An antibody Fv against a GNAT family N-acetyltransferase

The target is a GNAT family N-acetyltransferase from Actinomycetes, possibly just one domain of it.

Target sequence: MSLPDLPATFRQPEPSDRPWWWRLVDVLGVEVAVSAEYADQRFASQGDAESWVGEVWRELADQGVDSVTLFEHDREVYGPMSLRA

Starting antibody Fv: VH: QVQLVESGGGVVRPGRSLRLSCAASGFTISSYNMNWVRQAPGKGLEWVAYISRIFGMRYYRDSVKGRFTISRDDSKNTLYLQMNSLRTEDTAVYYCARQGIKSYSGPHYPAGLDVWGLGTTVTVSS VL: DIVMTQSPLSLSVTPGEPASISCRSSQSVQDGDGINHLDWYLQKPGHSPQLLIYLGSNRYSGVPDRFSGSGSGTEYTLKISRVEAEDVGVYYCMQNLKTPYTFGQGTKLEIK

The two are predicted to dock like this:
Amino acid sequence: MSLPDLPATFRQPEPSDRPWWWRLVDVLGVEVAVSAEYADQRFASQGDAESWVGEVWRELADQGVDSVTLFEHDREVYGPMSLRA
Amino acid sequence: QVQLVESGGGVVRPGRSLRLSCAASGFTISSYNMNWVRQAPGKGLEWVAYISRIFGMRYYRDSVKGRFTISRDDSKNTLYLQMNSLRTEDTAVYYCARQGIKSYSGPHYPAGLDVWGLGTTVTVSS
Amino acid sequence: DIVMTQSPLSLSVTPGEPASISCRSSQSVQDGDGINHLDWYLQKPGHSPQLLIYLGSNRYSGVPDRFSGSGSGTEYTLKISRVEAEDVGVYYCMQNLKTPYTFGQGTKLEIK
Repeated sequence: MSLPDLPATFRQPEPSDRPWWWRLVDVLGVEVAVSAEYADQRFASQGDAESWVGEVWRELADQGVDSVTLFEHDREVYGPMSLRA
Repeated sequence: QVQLVESGGGVVRPGRSLRLSCAASGFTISSYNMNWVRQAPGKGLEWVAYISRIFGMRYYRDSVKGRFTISRDDSKNTLYLQMNSLRTEDTAVYYCARQGIKSYSGPHYPAGLDVWGLGTTVTVSS
Repeated sequence: DIVMTQSPLSLSVTPGEPASISCRSSQSVQDGDGINHLDWYLQKPGHSPQLLIYLGSNRYSGVPDRFSGSGSGTEYTLKISRVEAEDVGVYYCMQNLKTPYTFGQGTKLEIK
């Protein structure tokens, strides 16, 4: 039997608390399904989002991502930016 | 000794162009987000643009977007601001500023503007 | 754009006495991880700005411990526990949660 859920006083991250994310598309502009480690990543700040893509861009490119676009919620902030230079 | 030195300011008429330079020493410019911040005579500070260390992503305040271009030349360790279609409201002292980084276990956080140049004056008048 | 509003805009302080400057943002500059993306700067007369406090409460290297920053969400405070003559200048808060980065309008600190 698993332990009961944590009390309501424990805050869990929600999408509104992490509004920054990257749209990942291939050379045809179609969203790429990447491995779980890189999928559906959300960030609390613009700086975190920028740092993340700088750390993992090669892995994203290896999985077929050609370009990335930065969003805050549904607002396009930057891009599309090519991962190929 | 970490240092930033701006140059290229001057007096020009509206509609003209200027290119500001910011020479960095004591650190590698491409390792940091680099910013331009301006201050009109007798006024407060106003952020203008930055270029990110990651991929050179370039961001601008709305009033200069399309007219100003931030860039860097890593081989010269120099930041630039190309200012086209200058207006009288662009009159200011222009500072370049380095954005520091605070690191925890995990991602690096952009921190404050920890190194500033002395500024270069741009005057746009008819 | 996130509007940063400082109060007071001007402050006259007797040497050795404390000073407090408030900065309010039009929307939270504290991120969902609890990090406060709020800096404080001092511009001494005739000089470039200098960083005092970053990420809400971290004192920059070389800044005296009489300076402290606090706050969360939309309200932030810079405190100077004992004002000295060298503290004269204009103080600015700035948010760097997202572009465009925005400054408060400044608070001029003078000695009585």

The site centres on a helical stretch of the target from Q46 to W57, which carries the acidic D48, E50 and E55. Around it lie strand residues W20, W22, E72 and Y78, and loop residues R18, A44, S45, M81 and L83. Numbering is sequential along each chain and follows no antibody scheme.

All structures, and all verdicts on binding, are computed rather than measured. Each mutant is built on and compared with the best design so far, called the reference.

Following heavy-chain I54T + F55W, both in CDR-H2, the antibody is predicted to bind more strongly, and this mutant becomes the reference. Threonine rests against target G54 as isoleucine did. Tryptophan keeps the phenylalanine's contacts with target W57 and M81 and also reaches S82 and L83. Wider coverage of this mostly nonpolar patch may help, although neither mutation is tested alone.

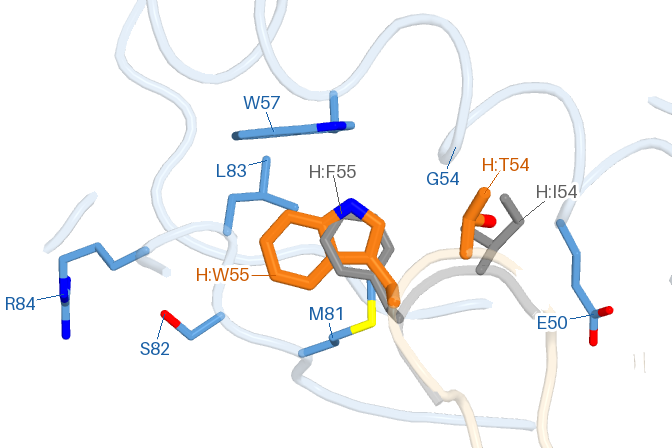
Heavy-chain I54T + F55W near target G54, W57, M81 and L83, with old side chains gray, new ones orange and target residues blue. Here and below, any dashes link polar atoms that lie close in one sampled model; the text counts only contacts that most of the models share.

Once heavy-chain W55F + light-chain K98Q is made, the predicted interaction is undermined, so the reference stays. The smaller ring no longer reaches target S82. In CDR-L3, glutamine still lies against target W20 but cannot replace lysine's salt bridge to E72. Either loss could contribute.

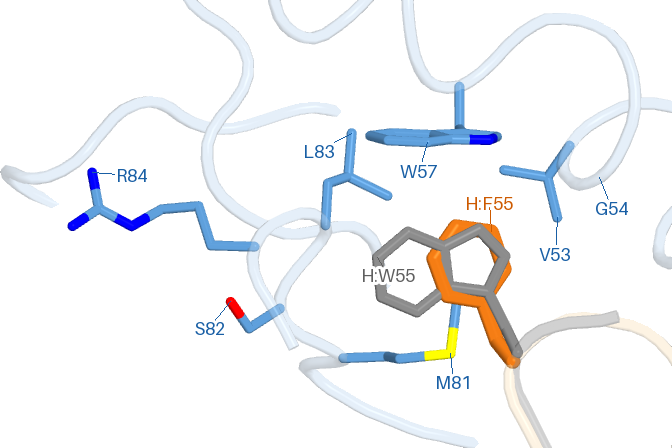
Heavy-chain W55F beside target W57, M81, S82 and L83.

What heavy-chain Y50L + light-chain K98Q produces is far weaker predicted binding. In the reference, the CDR-H2 tyrosine hydrogen-bonds to target E50 and the lysine pairs with target E72. Leucine has no hydroxyl and glutamine no charge, so both interactions are presumably lost, but the mutant cannot be placed reliably enough to tell.

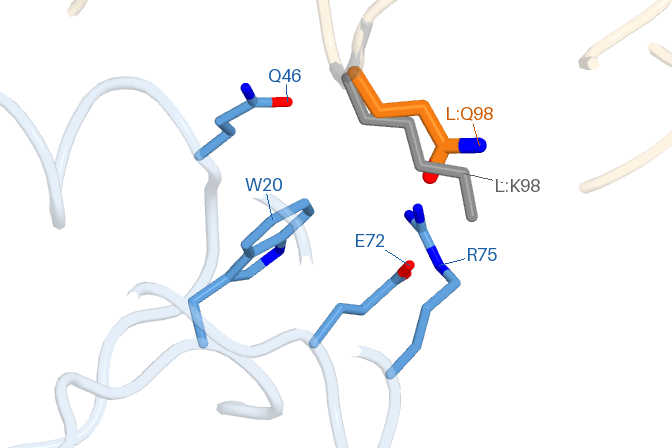
Light-chain K98Q, laid onto the reference pose, near target W20, E72 and R75.

Light-chain D31S + D33Q, in CDR-L1, is predicted to reduce affinity sharply. Both aspartates touch target A44 and sit near the like-charged D48, while light-chain D33 also forms a salt bridge with target R18. Neutral side chains should ease the repulsion, but perhaps the bridge is worth more. The mutant's position is too uncertain to confirm this.

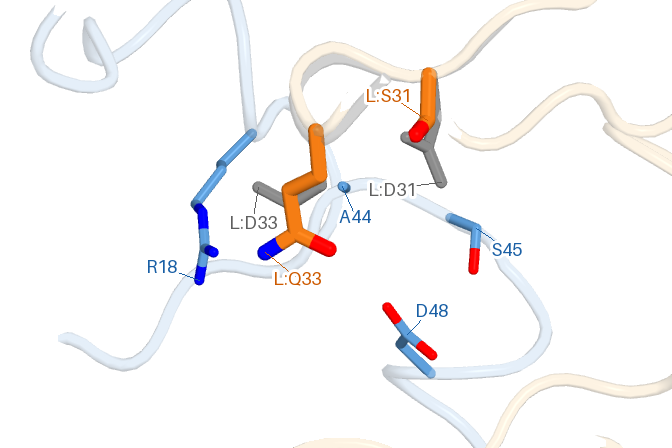
Light-chain D31S + D33Q, laid onto the reference pose, near target R18, A44 and D48.

Following heavy-chain W55L + P107R, modelled binding is stronger, and both mutations are carried forward. Leucine keeps target W57 and M81 and trades S82 and L83 for V53. In CDR-H3, proline only grazed target D48, whereas arginine forms a salt bridge with it, despite approaching the positive R18 of the target. The new charge pair is a plausible source of the gain, but leucine's fit may matter too.

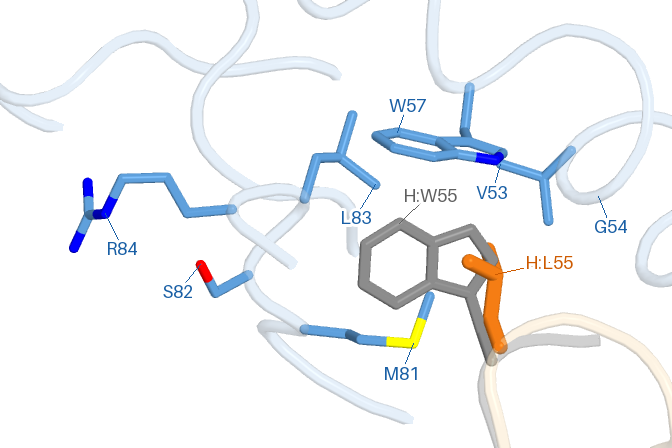
Heavy-chain W55L beside target V53, W57, M81 and L83.

Once heavy-chain Y59L + light-chain D31L is made, the computed interaction is severely undermined. The CDR-H2 leucine still touches target Y78 but loses tyrosine's hydrogen bond and packing with E50. The light-chain leucine adds contact with target P19, yet light-chain D33 loses its bridge to target R18. Heavy-chain R53 also swaps a hydrogen bond to target S51 for a salt bridge with E55. The losses appear to outweigh the gains.

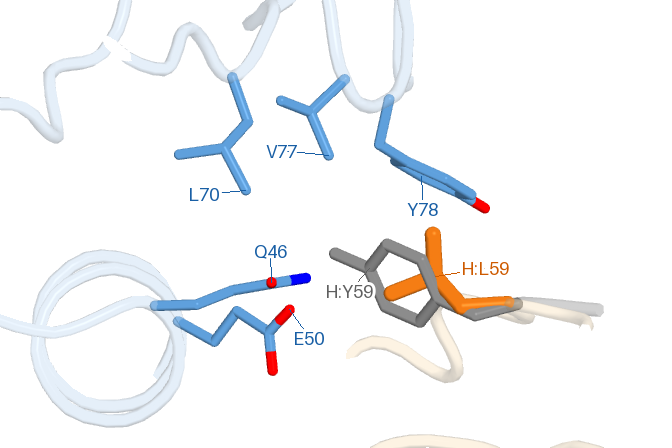
Heavy-chain Y59L near target E50 and Y78.

Heavy-chain H108F + light-chain D33V produces weaker predicted binding. The CDR-H3 hydrogen bond to target S51 survives, as a backbone bond can when the side chain changes. Valine keeps contact with target A44 but cannot pair with R18, and heavy-chain R53 loses its own bond to target S51. The missing salt bridge is again a likely contributor.

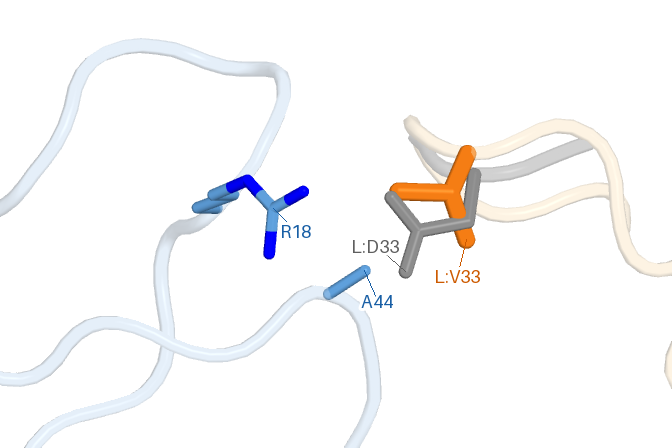
Light-chain D33V beside target R18 and A44.

Heavy-chain Y109L is predicted to enhance affinity and joins the reference. Because it comes alone, this CDR-H3 mutation earns the credit. Both side chains lie against target D48, however, so the contacts do not explain the preference.

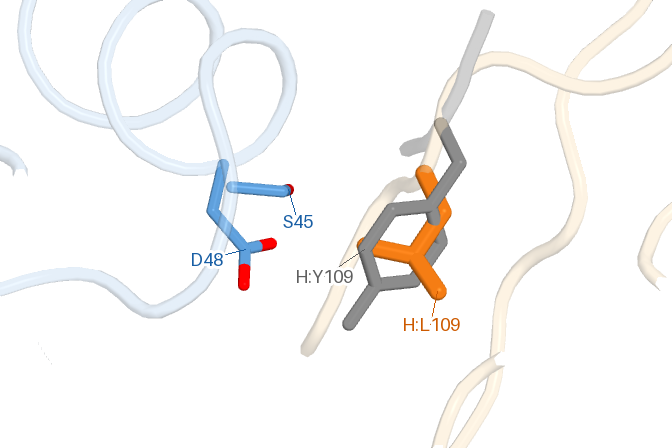
Heavy-chain Y109L near target S45 and D48.

Following heavy-chain Y59N + light-chain H37L, the antibody is expected to bind far more weakly. Asparagine keeps contact with target Y78 but, though polar, seems too short to reach E50. In CDR-L1, leucine only brushes target S45, as histidine did. Light-chain G32 gains a backbone bond to target A44, but heavy-chain R58 and H108 lose theirs to target Y78 and S51, suggesting a wider disturbance.

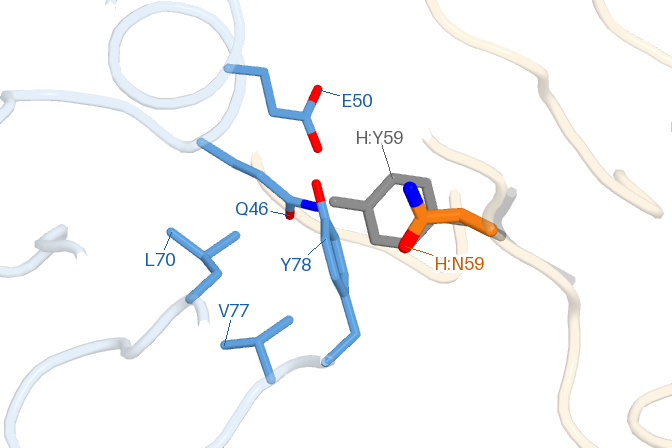
Heavy-chain Y59N near target Q46, E50 and Y78.

Once heavy-chain T54I + light-chain S28N is made, the predicted interaction is strengthened, giving a new reference. The restored isoleucine touches target G54 just as threonine did, and the CDR-L1 position has no consistent target contact before or after. The gains lie elsewhere: target E55 now takes a salt bridge from heavy-chain R53 and a hydrogen bond from heavy-chain H108. The benefit may therefore be indirect, and it cannot be assigned to either mutation.

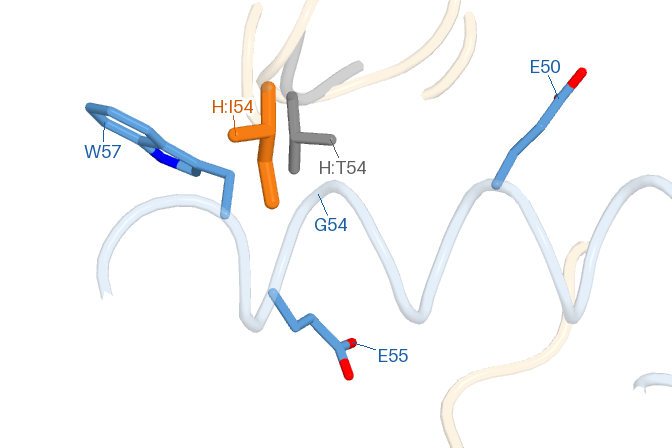
Heavy-chain T54I beside target G54, E55 and W57.

What heavy-chain M57L + light-chain D31Q produces is weaker modelled binding. In CDR-H2, leucine retains target W22, Y78 and M81 but misses E50, which the longer methionine touched. Glutamine stays against target A44, while its loop gains a backbone bond to target D17 and loses the bridge to R18. Either chain could be responsible.

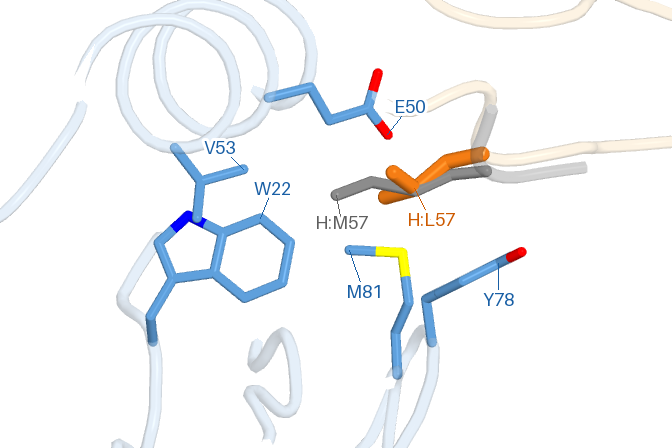
Heavy-chain M57L among target W22, E50, Y78 and M81.

Heavy-chain R58W + light-chain K98N is predicted to reduce affinity greatly. Tryptophan lies against target Y78, but the backbone hydrogen bond made there by the CDR-H2 arginine is gone. Asparagine offers target E72 a neutral hydrogen bond in place of a salt bridge. Heavy-chain R53 also lets go of target S51 and E55, and new contacts with target E50 apparently fail to compensate.

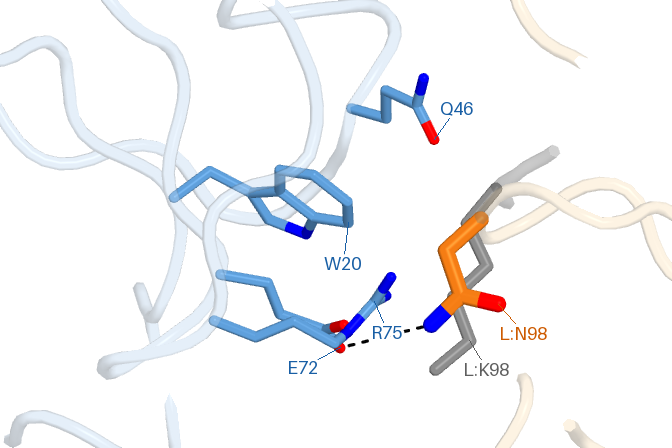
Light-chain K98N near target W20, E72 and R75.

Following heavy-chain H108Y + L109Y, computed binding is much weaker. The first tyrosine keeps the backbone bond to target S51 and still touches E55, but loses histidine's hydrogen bond to that glutamate. The second remains on target D48 while undoing a mutation that was favorable alone. Heavy-chain R53 loses its bond to target S51 as well. Both mutations may carry a cost.

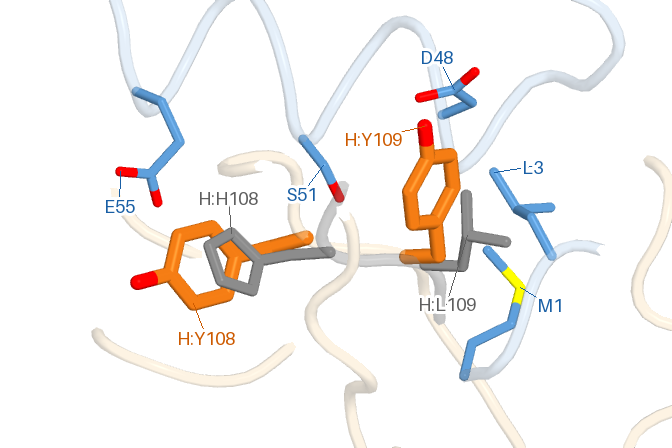
Heavy-chain H108Y + L109Y near target D48, S51 and E55.

Once heavy-chain M57Y is made, the predicted interaction is badly undermined. Tyrosine keeps target W22, Y78 and M81 and gains V53, but loses E50. Next door, heavy-chain R58 loses its backbone bond to target Y78. A rigid ring probably fits this space less well than flexible methionine and disturbs the adjoining backbone.

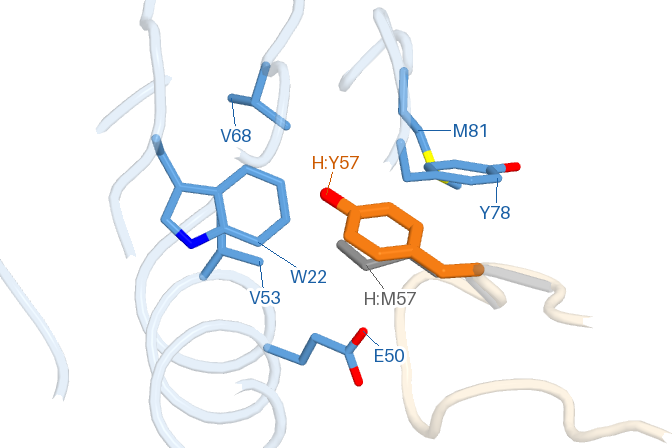
Heavy-chain M57Y among target W22, E50, V53, Y78 and M81.

Heavy-chain L55Y + light-chain T99Y produces far weaker predicted binding. The heavy-chain tyrosine loses leucine's contacts with target V53 and G54. In CDR-L3, threonine held target Q46 through backbone and side-chain hydrogen bonds, and tyrosine exchanges both for a bond to target E50. Further contacts along the helix disappear, suggesting that the added bulk prevents a close fit.

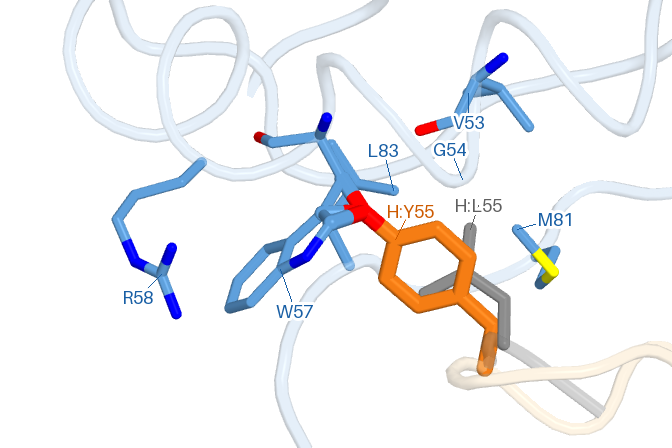
Heavy-chain L55Y beside target V53, G54, W57, M81 and L83.

Heavy-chain Y59K + light-chain K98F is predicted to cut affinity steeply. The new lysine replaces tyrosine's hydrogen bond and packing at target E50 with a salt bridge. Phenylalanine keeps target W20 but gives up the bridge to E72, and light-chain L97 and T99 lose their backbone bonds to target Q46. A complementary charge at one spot evidently does not rescue the pair.

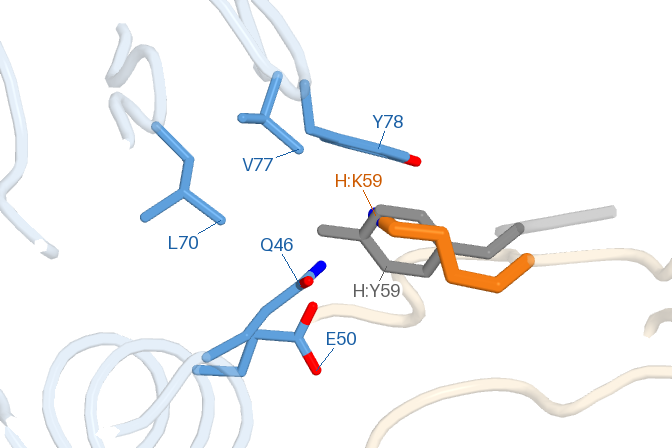
Heavy-chain Y59K near target Q46, E50 and Y78.

Following heavy-chain G56Q + light-chain H37Y, the antibody is expected to bind much more weakly. The direct contacts explain little: the CDR-H2 position hardly meets the target either way, and tyrosine rests on target S45 as histidine did. Heavy-chain R53, however, loses its hold on target S51 and E55. Glycine permits unusual backbone angles, so replacing it may reshape the loop they share.

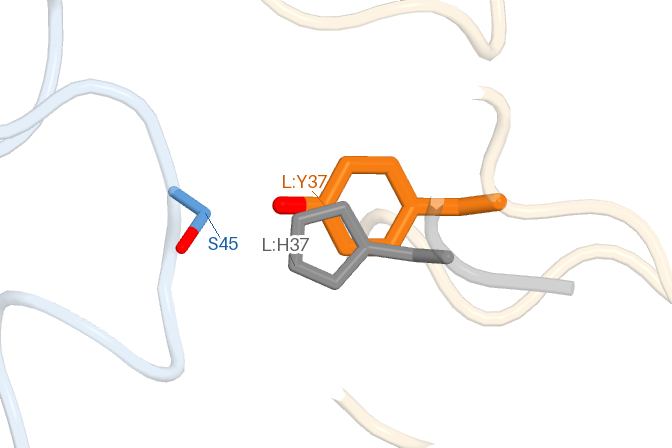
Light-chain H37Y beside target S45.

Once heavy-chain R53Y + light-chain D31E is made, the predicted interaction is greatly weakened. In the reference, the arginine bonds to target S51 and E55, and the aspartate touches target A44. Tyrosine cannot supply the positive charge, and glutamate lengthens an acidic side chain near the target's acidic helix. With no dependable structure for this mutant, both explanations remain conjecture.

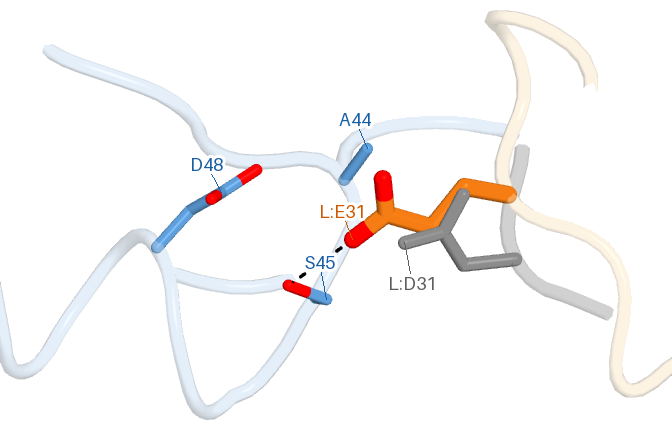
Light-chain D31E, laid onto the reference pose, near target A44, S45 and D48.

The best design overall is the reference established by heavy-chain T54I + light-chain S28N. It differs from the start by heavy-chain F55L + P107R + Y109L and light-chain S28N. Its interface is modelled with confidence, and its predicted binding is far stronger than that of the start.

Final sequence: VH: QVQLVESGGGVVRPGRSLRLSCAASGFTISSYNMNWVRQAPGKGLEWVAYISRILGMRYYRDSVKGRFTISRDDSKNTLYLQMNSLRTEDTAVYYCARQGIKSYSGRHLPAGLDVWGLGTTVTVSS VL: DIVMTQSPLSLSVTPGEPASISCRSSQNVQDGDGINHLDWYLQKPGHSPQLLIYLGSNRYSGVPDRFSGSGSGTEYTLKISRVEAEDVGVYYCMQNLKTPYTFGQGTKLEIK

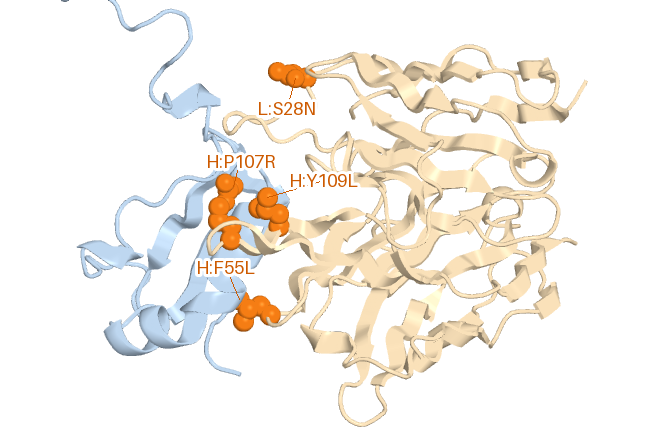
The whole final complex, with the target pale blue, the antibody pale orange and side chains that differ from the start as orange spheres.

The predictions favor a binder that meets the target's acidic helix with positive charges and hydrogen-bond donors. Heavy-chain R107 serves target D48, heavy-chain Y50 and Y59 serve target E50, and heavy-chain R53 and H108 serve target S51 and E55. For packing, they favor moderately sized nonpolar side chains: heavy-chain L55 against target W57 and M81, heavy-chain M57 among target W22 and Y78, and leucine over tyrosine at heavy-chain position 109. At the edges, light-chain D33 and K98 supply opposite charges to target R18 and E72, while the small, polar light-chain T99 bonds to target Q46.

The predictions argue against neutralizing those salt bridges, replacing the tyrosines that reach target E50, or adding bulk at heavy-chain positions 56 to 58 and light-chain position 99. Only the preferences over tyrosine at heavy-chain positions 57 and 109 rest on single mutations; the others are inferred from paired mutations and their modelled contacts.